Changing a nanobody against a DUF192 domain-containing protein, one design at a time

The target is a DUF192 domain-containing protein from Bacillaceae, possibly one domain of a longer chain: MPKNSKLELNLTIPFTIKKANTFATRLKGLMFRKKPLIQEGLWITPCNSIHMCFMNFPIDVAFLNKNNQIVKLINNLQPWRFVAPVTDAYSVLELPAGVIEEFKLEIGQILDL
The starting binder is a nanobody: EVQLVESGGGLVQPGGSLRLSCAASGRTFSIFLVGWFRQAPGKGRELVASIFTEDGDTYYPDSVEGRFTISRDNAKRMVYLQMNSLRAEDTAVYYCAAGAGETPERPFQYWGQGTQVTVSS

In silico complex, binder last:
């Protein structure tokens, strides 16, 4: 069995991931959305912090570096919470609550986005 | 550097209509989000309408959806709140608010002084 296969451990989440990469879309995020994310996510780039103002549901959050490697995970981030800028984060992936546990996301994994 | 001034408040009967106006001045080209809040006596401020300036996407809480409409006139630097089918519980001071993305944890940075709306039979 090859011992070098560990370097190919990329994870693909089988959800529709929309990209927010303009100033307006990054500001808007999921604000005011009434229904939770269902098999979908929002990839905000560049971004290293989160506010949950005017959110109506909790989410799971992954902070990613420039290689899409997870540098921080937050389960079930509630409306009206704030996460200060995360060192080494370049983007943020917002996912349905429970996805971190369901897919066993861990710091250091590289996501295929 | 943005100033907001509300007008159009007043006394109206239940079931009536009222249109509030918000005049914006200063560096208004930087505004990305505008909203209307209200505050009834003894209560906190609540958002009743918002609009994103880039795509015109709007939001209303369930308590006013179908009755209130936010709109903008960019040439006049005006934001409006059309309030229809007014009820006694709509009685409040109404505030226009705007955000320029300057403070991530506070989407609305600029506030007007408010205009009183009273719905009474």
């Amino acid at each position: 069995m090859p011992k070098n296969s560990k370097l190919e451990l990329n994870l693909t989440i089988p959800f529709t991931i929309k990209k927010a990469n303009t100033f307006a879309t990054r500001l808007k995020g999921l604000m005011f959305r009434k229904k939770p994310l269902i098999q979908e996510g929002l990839w905000i780039t560049p971004c290293n912090s989160i506010h949950m103002c005017f959110m109506n549901f909790p989410i799971d959050v992954a902070f990613l570096n420039k290689n899409n490697q997870i540098v921080k995970l937050i389960n079930n981030l509630q409306p009206w919470r704030f996460v200060a800028p995360v060192t080494d984060a370049y983007s943020v992936l917002e996912l349905p609550a429970g996805v971190i546990e369901e897919f066993k996301l861990e710091i250091g994994q590289i996501l295929d986005l | 550097e943005v100033q907001l001034v509300e007008s159009g408040g007043g006394l109206v009967q239940p079931g009536g209509s009222l249109r509030l106006s918000c005049a914006a001045s200063g560096r208004t080209f930087s505004i990305f989000l505008v909203g209307w809040f209200r505050q009834a006596p003894g209560k906190g401020r609540e958002l009743v309408a918002s609009i994103f300036t880039e795509d015109g996407d709007t939001y209303y809480p369930d308590s006013v959806e179908g009755r209130f409409t936010i709109s903008r006139d960019n040439a006049k630097r005006m934001v409006y709140l059309q309030m229809n089918s007014l009820r006694a519980e709509d009685t409040a001071v109404y505030y226009c608010a705007a955000g320029a993305g300057e403070t991530p944890e506070r989407p609305f940075q600029y506030w007007g002084q408010g205009t009183q709306v009273t719905v009474s039979s």
Every structure and binding effect described here is a computed estimate, and only experiments could confirm any of them.

The first design makes two changes to the starting nanobody, which serves as the template: F52Y in CDR2 and E105W in CDR3 (residues are counted straight along each chain, not by an antibody scheme). The model cannot place the starting nanobody on the target reliably, so the original contacts of F52 and E105 are unknown. The predicted effect is negative, and the template stays as it was. The new Y52 and W105 have no dependable placement either. With no trustworthy contacts before or after, the structures offer no explanation, and the two changes cannot be told apart.

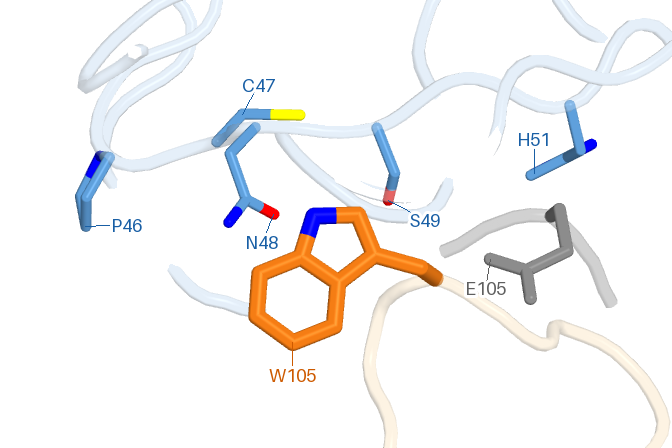
Close-up of E105W, with the old side chain in gray, the new one in orange and the target's P46, C47, N48, S49 and H51 in blue; the old binder is laid onto the new pose. Dashes in these pictures mark polar contacts in a single prediction; some don't hold up in repeat predictions, and the text doesn't count them.

The next design combines D55L in CDR2 with G99S and F108Y in CDR3. The contacts of the old residues are again unknown. This design scores above the template, so all three changes are carried forward. It also has a readable interface: the binder's L55 sits against the target's A24 and K28, Y108 against the target's F54, and S99 makes slight contact with L27. A likely contributor is the swap of a charged aspartate for a greasy leucine beside A24, though nothing here separates the three changes.

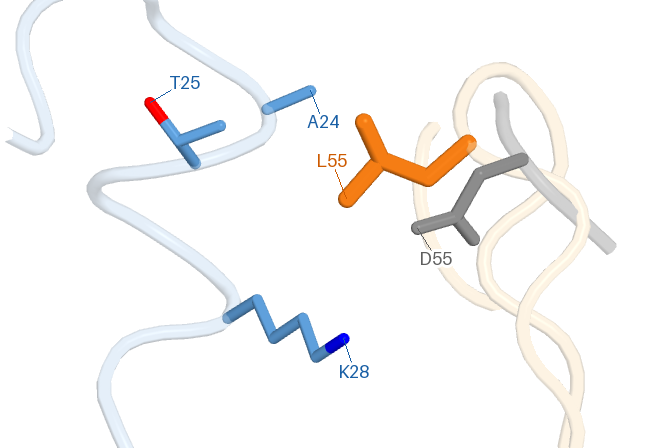
Close-up of D55L, with the target's A24, T25 and K28.

Now L55F is paired with P107V. In the template, L55 covers A24 and K28, while P107 in CDR3 touches four target residues: M31, H51, C53 and F54. Together the changes are predicted to be very damaging, and the template is kept. The model loses its reliable placement, so no new contacts can be read. One possible reason is that valine lacks the ring that makes proline rigid, but the larger side chain at position 55 could be equally to blame.

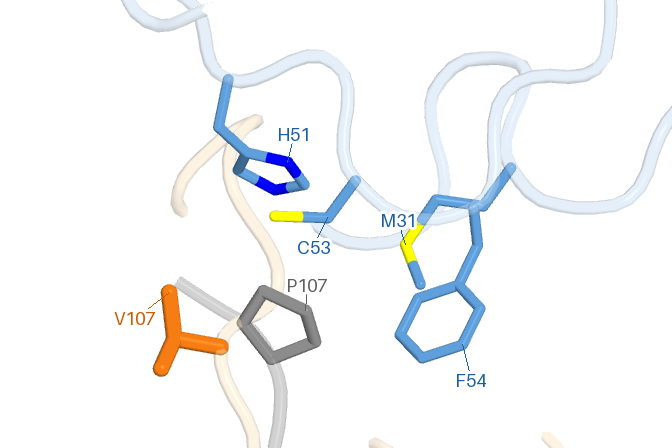
Close-up of P107V, with the variant laid onto the earlier design's pose and the target's M31, H51, C53 and F54 shown.

Another design changes F32L in CDR1 and S50I in CDR2. Both chains have an F32: the binder's lies against the target's F23 and L27, while the binder's S50 lies against the target's F32. The design scores far below the template and is dropped, again without a dependable pose. Leucine keeps the greasy character of phenylalanine but not its aromatic ring, and isoleucine replaces a small polar residue with a greasy one. Either could matter.

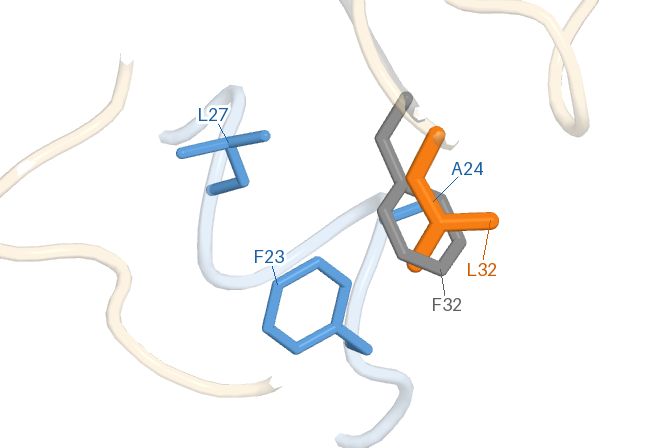
Close-up of F32L, with the target's F23, A24 and L27.

E54L and G101V come next, in CDR2 and CDR3. Both old residues have only a minor role at the interface: E54 brushes the target's A24, and G101 brushes F23. The pair is expected to hurt badly, and the template remains unchanged. No new contacts can be trusted. Such light touches do not account for so large a drop, and the design does not show which change caused it.

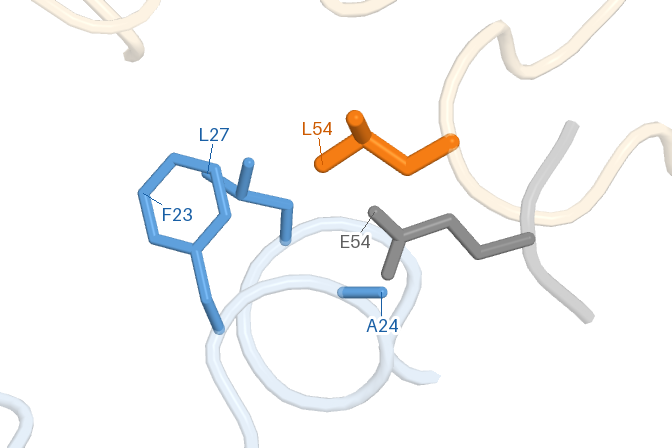
Close-up of E54L, with the target's F23, A24 and L27.

Three changes follow: F32V, Y59F and Y108Q. The binder's F32 covers the target's F23 and L27, Y59 in CDR2 rests on the target's F32, and Y108 rests on F54. The predicted effect is strongly negative, so none of the three is kept, and the placement becomes unreliable. Two of the changes remove an aromatic ring that faced greasy target residues, which may explain the loss. Y59F keeps its ring and gives up only a hydroxyl, and its share of the damage is unknown.

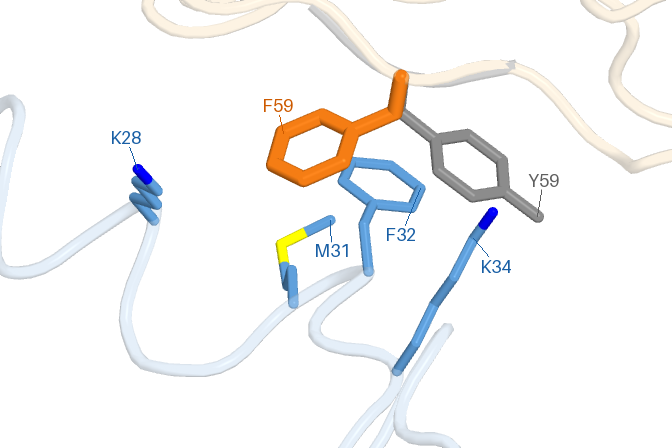
Close-up of Y59F, with the variant laid onto the earlier design's pose and the target's K28, M31, F32 and K34 shown.

The next pair is F32I and F52P. The binder's F52 is a broad contact, reaching the target's K28, M31 and F32, while its F32 still lies on F23 and L27. This design ranks far below the template, which stands, and no confident interface is left to inspect. Proline is smaller than phenylalanine and has no aromatic surface to offer M31 and F32, a plausible reason for the loss. The change at position 32 may contribute as well.

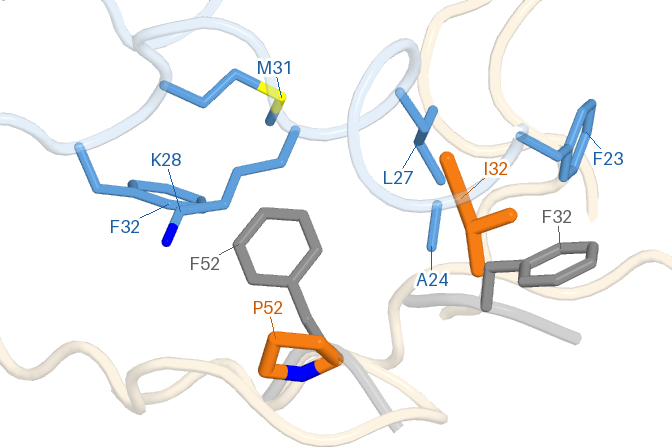
Close-up of F52P and F32I, with the variant laid onto the earlier design's pose and the target's F23, A24, L27, K28, M31 and F32 shown.

D57Y and E105H are tried together. D57 in CDR2 forms a salt bridge with the target's K28, and E105 in CDR3 lightly touches S49 and H51. The combination is predicted to be severely damaging, and both original residues stay. The pose is no longer dependable. Tyrosine carries no negative charge, so it cannot replace the salt bridge to K28. That is the simplest reading, although E105H also removes a negative charge and its effect is not isolated.

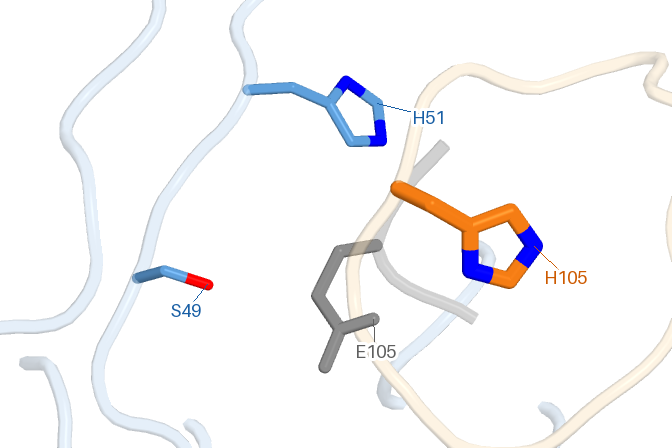
Close-up of E105H, with the variant laid onto the earlier design's pose and the target's S49 and H51 shown.

Next, S99G and R106E alter CDR3. S99 makes a slight contact with the target's L27, and R106 a slight one with H51. The design scores below the template, though not drastically, and is set aside. The new G99 and E106 have no reliable contacts. R106E reverses a charge, which may be unwelcome here, but the original contacts are too light to settle the matter.

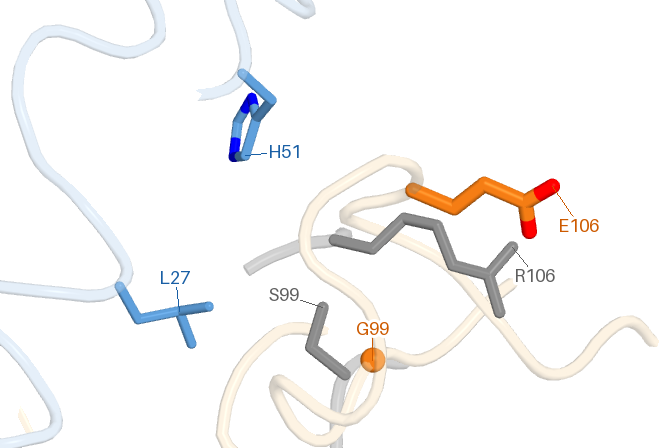
Close-up of R106E and S99G, with the target's L27 and H51.

F32G and S50T return to two positions already visited. The binder's F32 lies on the target's F23 and L27, and S50 on the target's F32. This time the predicted effect is positive and large, and both changes join the template. G32 keeps only a faint contact with F23 and L27, and T50 still rests on the target's F32. Elsewhere, the binder's E102 now reaches F23 and forms a salt bridge with R26. Removing the bulky side chain at 32 may make room for this rearrangement, which would fit the failure of leucine, valine and isoleucine there, but the contribution of S50T is not separated.

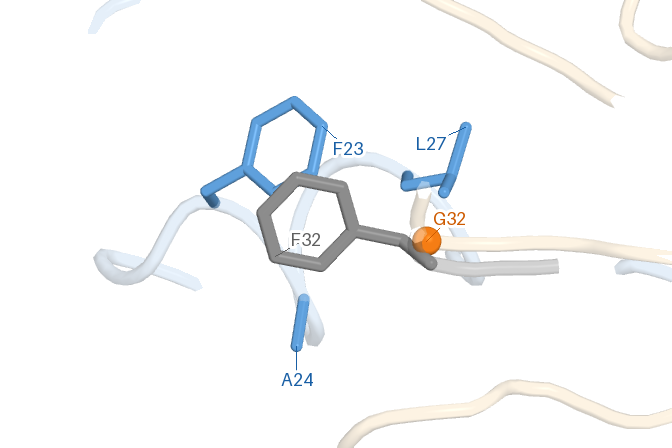
Close-up of F32G, with the target's F23, A24 and L27.

Two greasy replacements in CDR2 are up next: F52L and L55I. F52 covers the target's K28, M31 and F32, and L55 covers A24 and K28. The pair is expected to hurt a great deal, and the template keeps both original residues. The model offers no trustworthy pose. Both replacements are still greasy, so greasiness alone does not seem to be enough. The missing aromatic ring at 52 is a reasonable suspect, with the altered shape at 55 another.

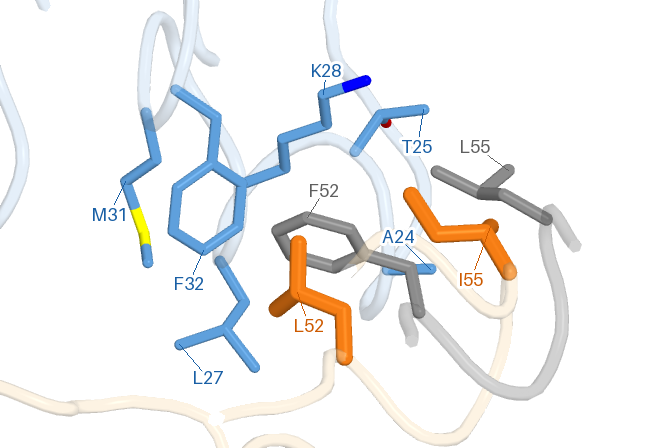
Close-up of F52L and L55I, with the target's A24, T25, L27, K28, M31 and F32.

In CDR3, G101Y is combined with P104G. G101 barely reaches the target's F23, and P104 has a similarly light contact with H51. The design scores above the template, and both changes are carried forward. Y101 now covers F23, A24 and L27, while G104 lightly touches S49, I50 and H51. R106 gains a contact with F82, but E102 loses both its contact with F23 and its salt bridge with R26. The large aromatic side chain of Y101 on a greasy patch probably outweighs that loss, though P104G may also help.

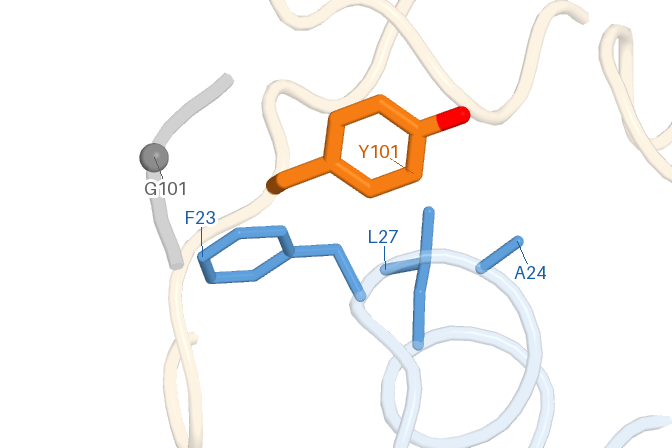
Close-up of G101Y, with the target's F23, A24 and L27.

Y101F, T103S and P107F form the next design, all in CDR3. Y101 covers F23, A24 and L27; T103 sits against the target's C47; P107 touches M31, H51, C53 and F54. The predicted effect is strongly negative, and the template is retained. No contacts survive with any confidence. Phenylalanine at 107 is much bulkier than proline and may not fit among those four neighbors. The smaller changes, a lost hydroxyl at 101 and a lost methyl at 103, cannot be excluded.

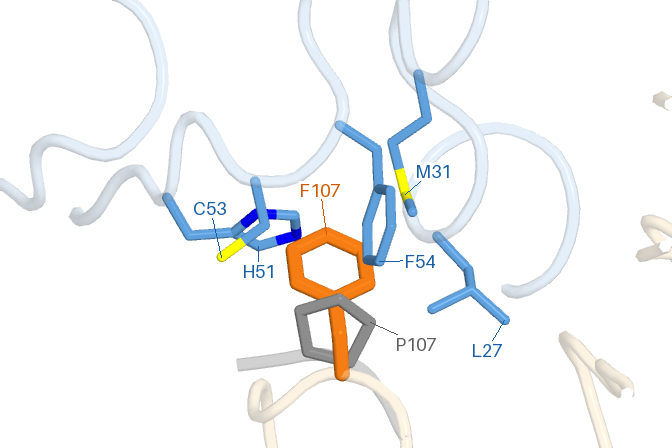
Close-up of P107F, with the variant laid onto the earlier design's pose and the target's L27, M31, H51, C53 and F54 shown.

Then come L55H and Y108F. L55 lies on A24 and K28, and Y108 now touches both the target's F32 and F54. This design falls far below the template and goes no further, with its placement lost. Histidine is more polar than leucine and so a poorer match for A24, which may be the larger problem. Y108F removes only a hydroxyl, and its separate effect is not known.

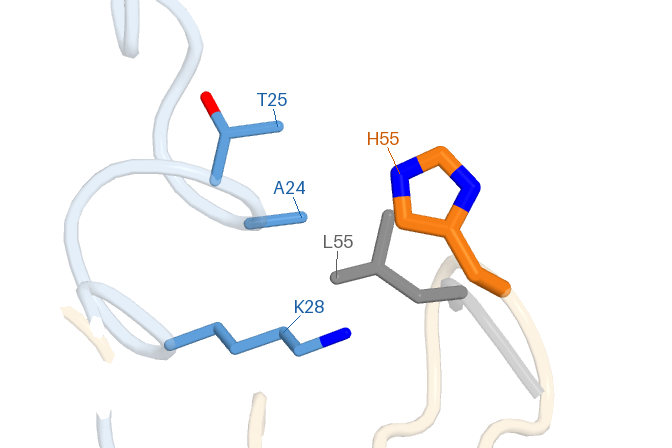
Close-up of L55H, with the variant laid onto the earlier design's pose and the target's A24, T25 and K28 shown.

Y101I and R106Y also fall in CDR3. Y101 covers F23, A24 and L27, and R106 rests on F82. The predicted effect is negative, and neither change is adopted. Here the new contacts can be read: I101 only grazes L27, while Y106 turns up against C53 and F54. A salt bridge between the binder's D62 and the target's K34 also disappears. Isoleucine is smaller than tyrosine and has no ring, so the shrunken contact at 101 is a likely cause, one that the new contacts of Y106 do not make up for.

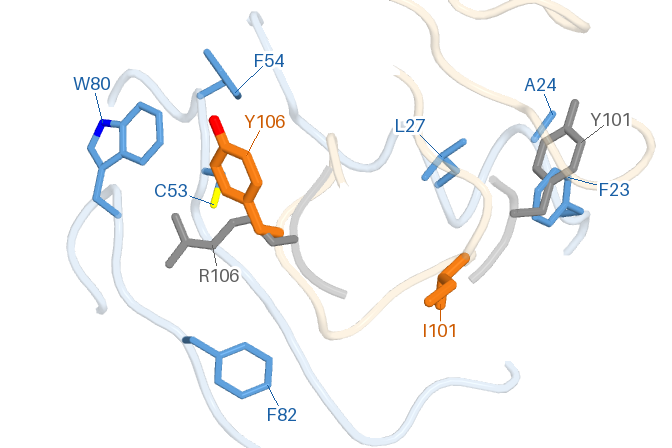
Close-up of R106Y and Y101I, with the target's F23, A24, L27, C53, F54, W80 and F82.

A triple design changes T50F, F52I and E105H. T50 rests on the target's F32, F52 spans K28, M31 and F32, and E105 lightly touches H51. The outcome is predicted to be very damaging, so the template does not move, and the new side chains cannot be placed reliably. The design trades a small residue for a bulky one at 50 and an aromatic for an aliphatic one at 52, right where both meet the target's F32. Either trade could upset the fit.

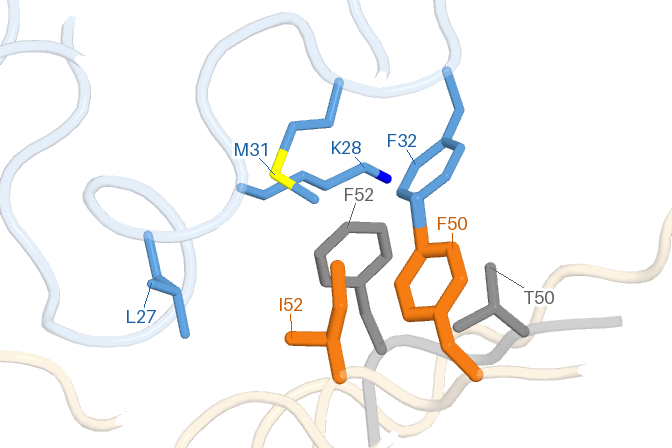
Close-up of F52I and T50F, with the target's L27, K28, M31 and F32.

L33W in CDR1 is joined by L55E and Y108N. L33 lightly touches the target's L27 and M31, L55 covers A24 and K28, and Y108 touches F32 and F54. The design is expected to do far worse than the template, which is left alone. Its pose is not dependable. Glutamate could in principle attract K28, but it is a poor partner for A24, and asparagine gives up the aromatic ring at 108. Any of the three changes may be responsible.

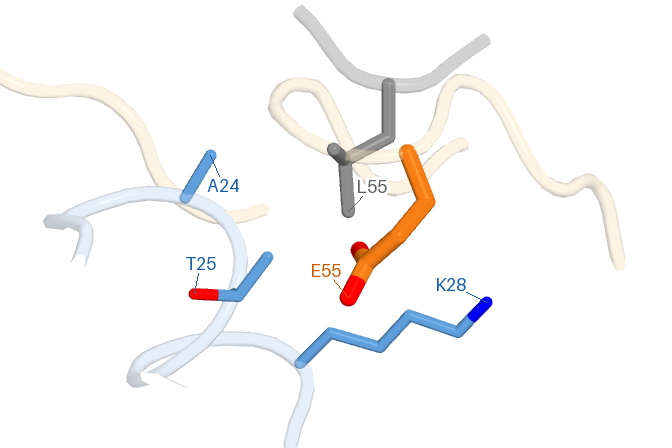
Close-up of L55E, with the variant laid onto the earlier design's pose and the target's A24, T25 and K28 shown.

T50S, Y101P and Y108F make up another design. T50 rests on the target's F32, Y101 on F23, A24 and L27, and Y108 on F32 and F54. It scores below the template, by a clear but not extreme margin, and is not kept. S50 still meets the target's F32, but P101 reaches only F23, and F108 holds F54 while losing F32. L33 gains a contact with M31. The reduced coverage by the smaller P101 is the likeliest cause, with Y108F a possible second.

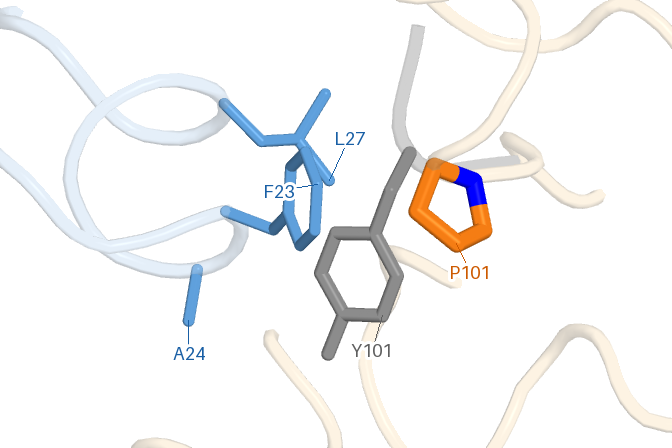
Close-up of Y101P, with the target's F23, A24 and L27.

The best design overall is therefore the one that added G101Y and P104G. Compared with the starting nanobody, it carries F32G, S50T, D55L, G99S, G101Y, P104G and F108Y. It is predicted to bind far better than the start, and its modelled interface is held with moderate confidence: EVQLVESGGGLVQPGGSLRLSCAASGRTFSIGLVGWFRQAPGKGRELVATIFTELGDTYYPDSVEGRFTISRDNAKRMVYLQMNSLRAEDTAVYYCAASAYETGERPYQYWGQGTQVTVSS

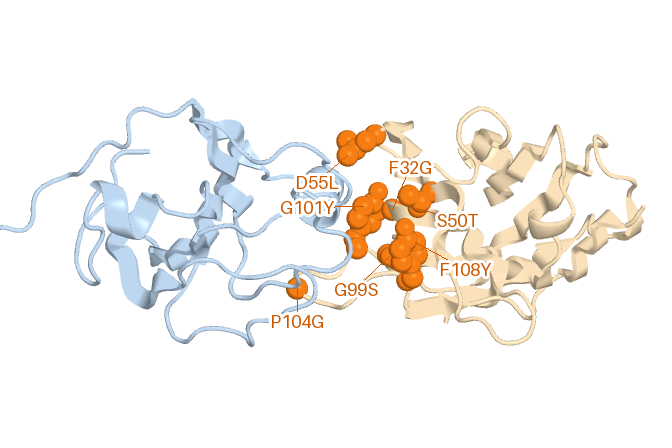
The whole final complex, with the target in pale blue, the binder in pale orange and the side chains that differ from the start as orange spheres.

What the predictions favor is a mostly greasy, aromatic binder surface with a few well-placed charges. In CDR2, F52 faces the target's K28, M31 and F32, and every replacement tried there, whether tyrosine, proline, leucine or isoleucine, came in a losing design. L55 beside A24 and K28 looks similarly particular: phenylalanine, isoleucine, histidine and glutamate all came in designs that lost heavily. Position 50, facing the target's F32, seems to want something small, with threonine in the best design and the bulkier isoleucine and phenylalanine in losing ones.

In CDR3, a large aromatic at 101 suits the patch formed by F23, A24 and L27. Tyrosine is the one to keep, since valine, phenylalanine, isoleucine and proline all appeared in losing designs. P107, among M31, H51, C53 and F54, is best left as proline, and Y108 is best left as tyrosine against F32 and F54. In CDR1, position 32 favors glycine over leucine, valine or isoleucine.

The target's lysines call for negative charge: D57 pairs with K28 and D62 with K34. Keeping E105 and R106 also looks prudent, although their contacts explain less. What to avoid is trimming the aromatic contacts, putting polar or charged groups against A24, and giving up the aspartates that meet the lysines. Most of these changes were tested in combination, so each lesson is a strong hint about a position, not proof about a single residue.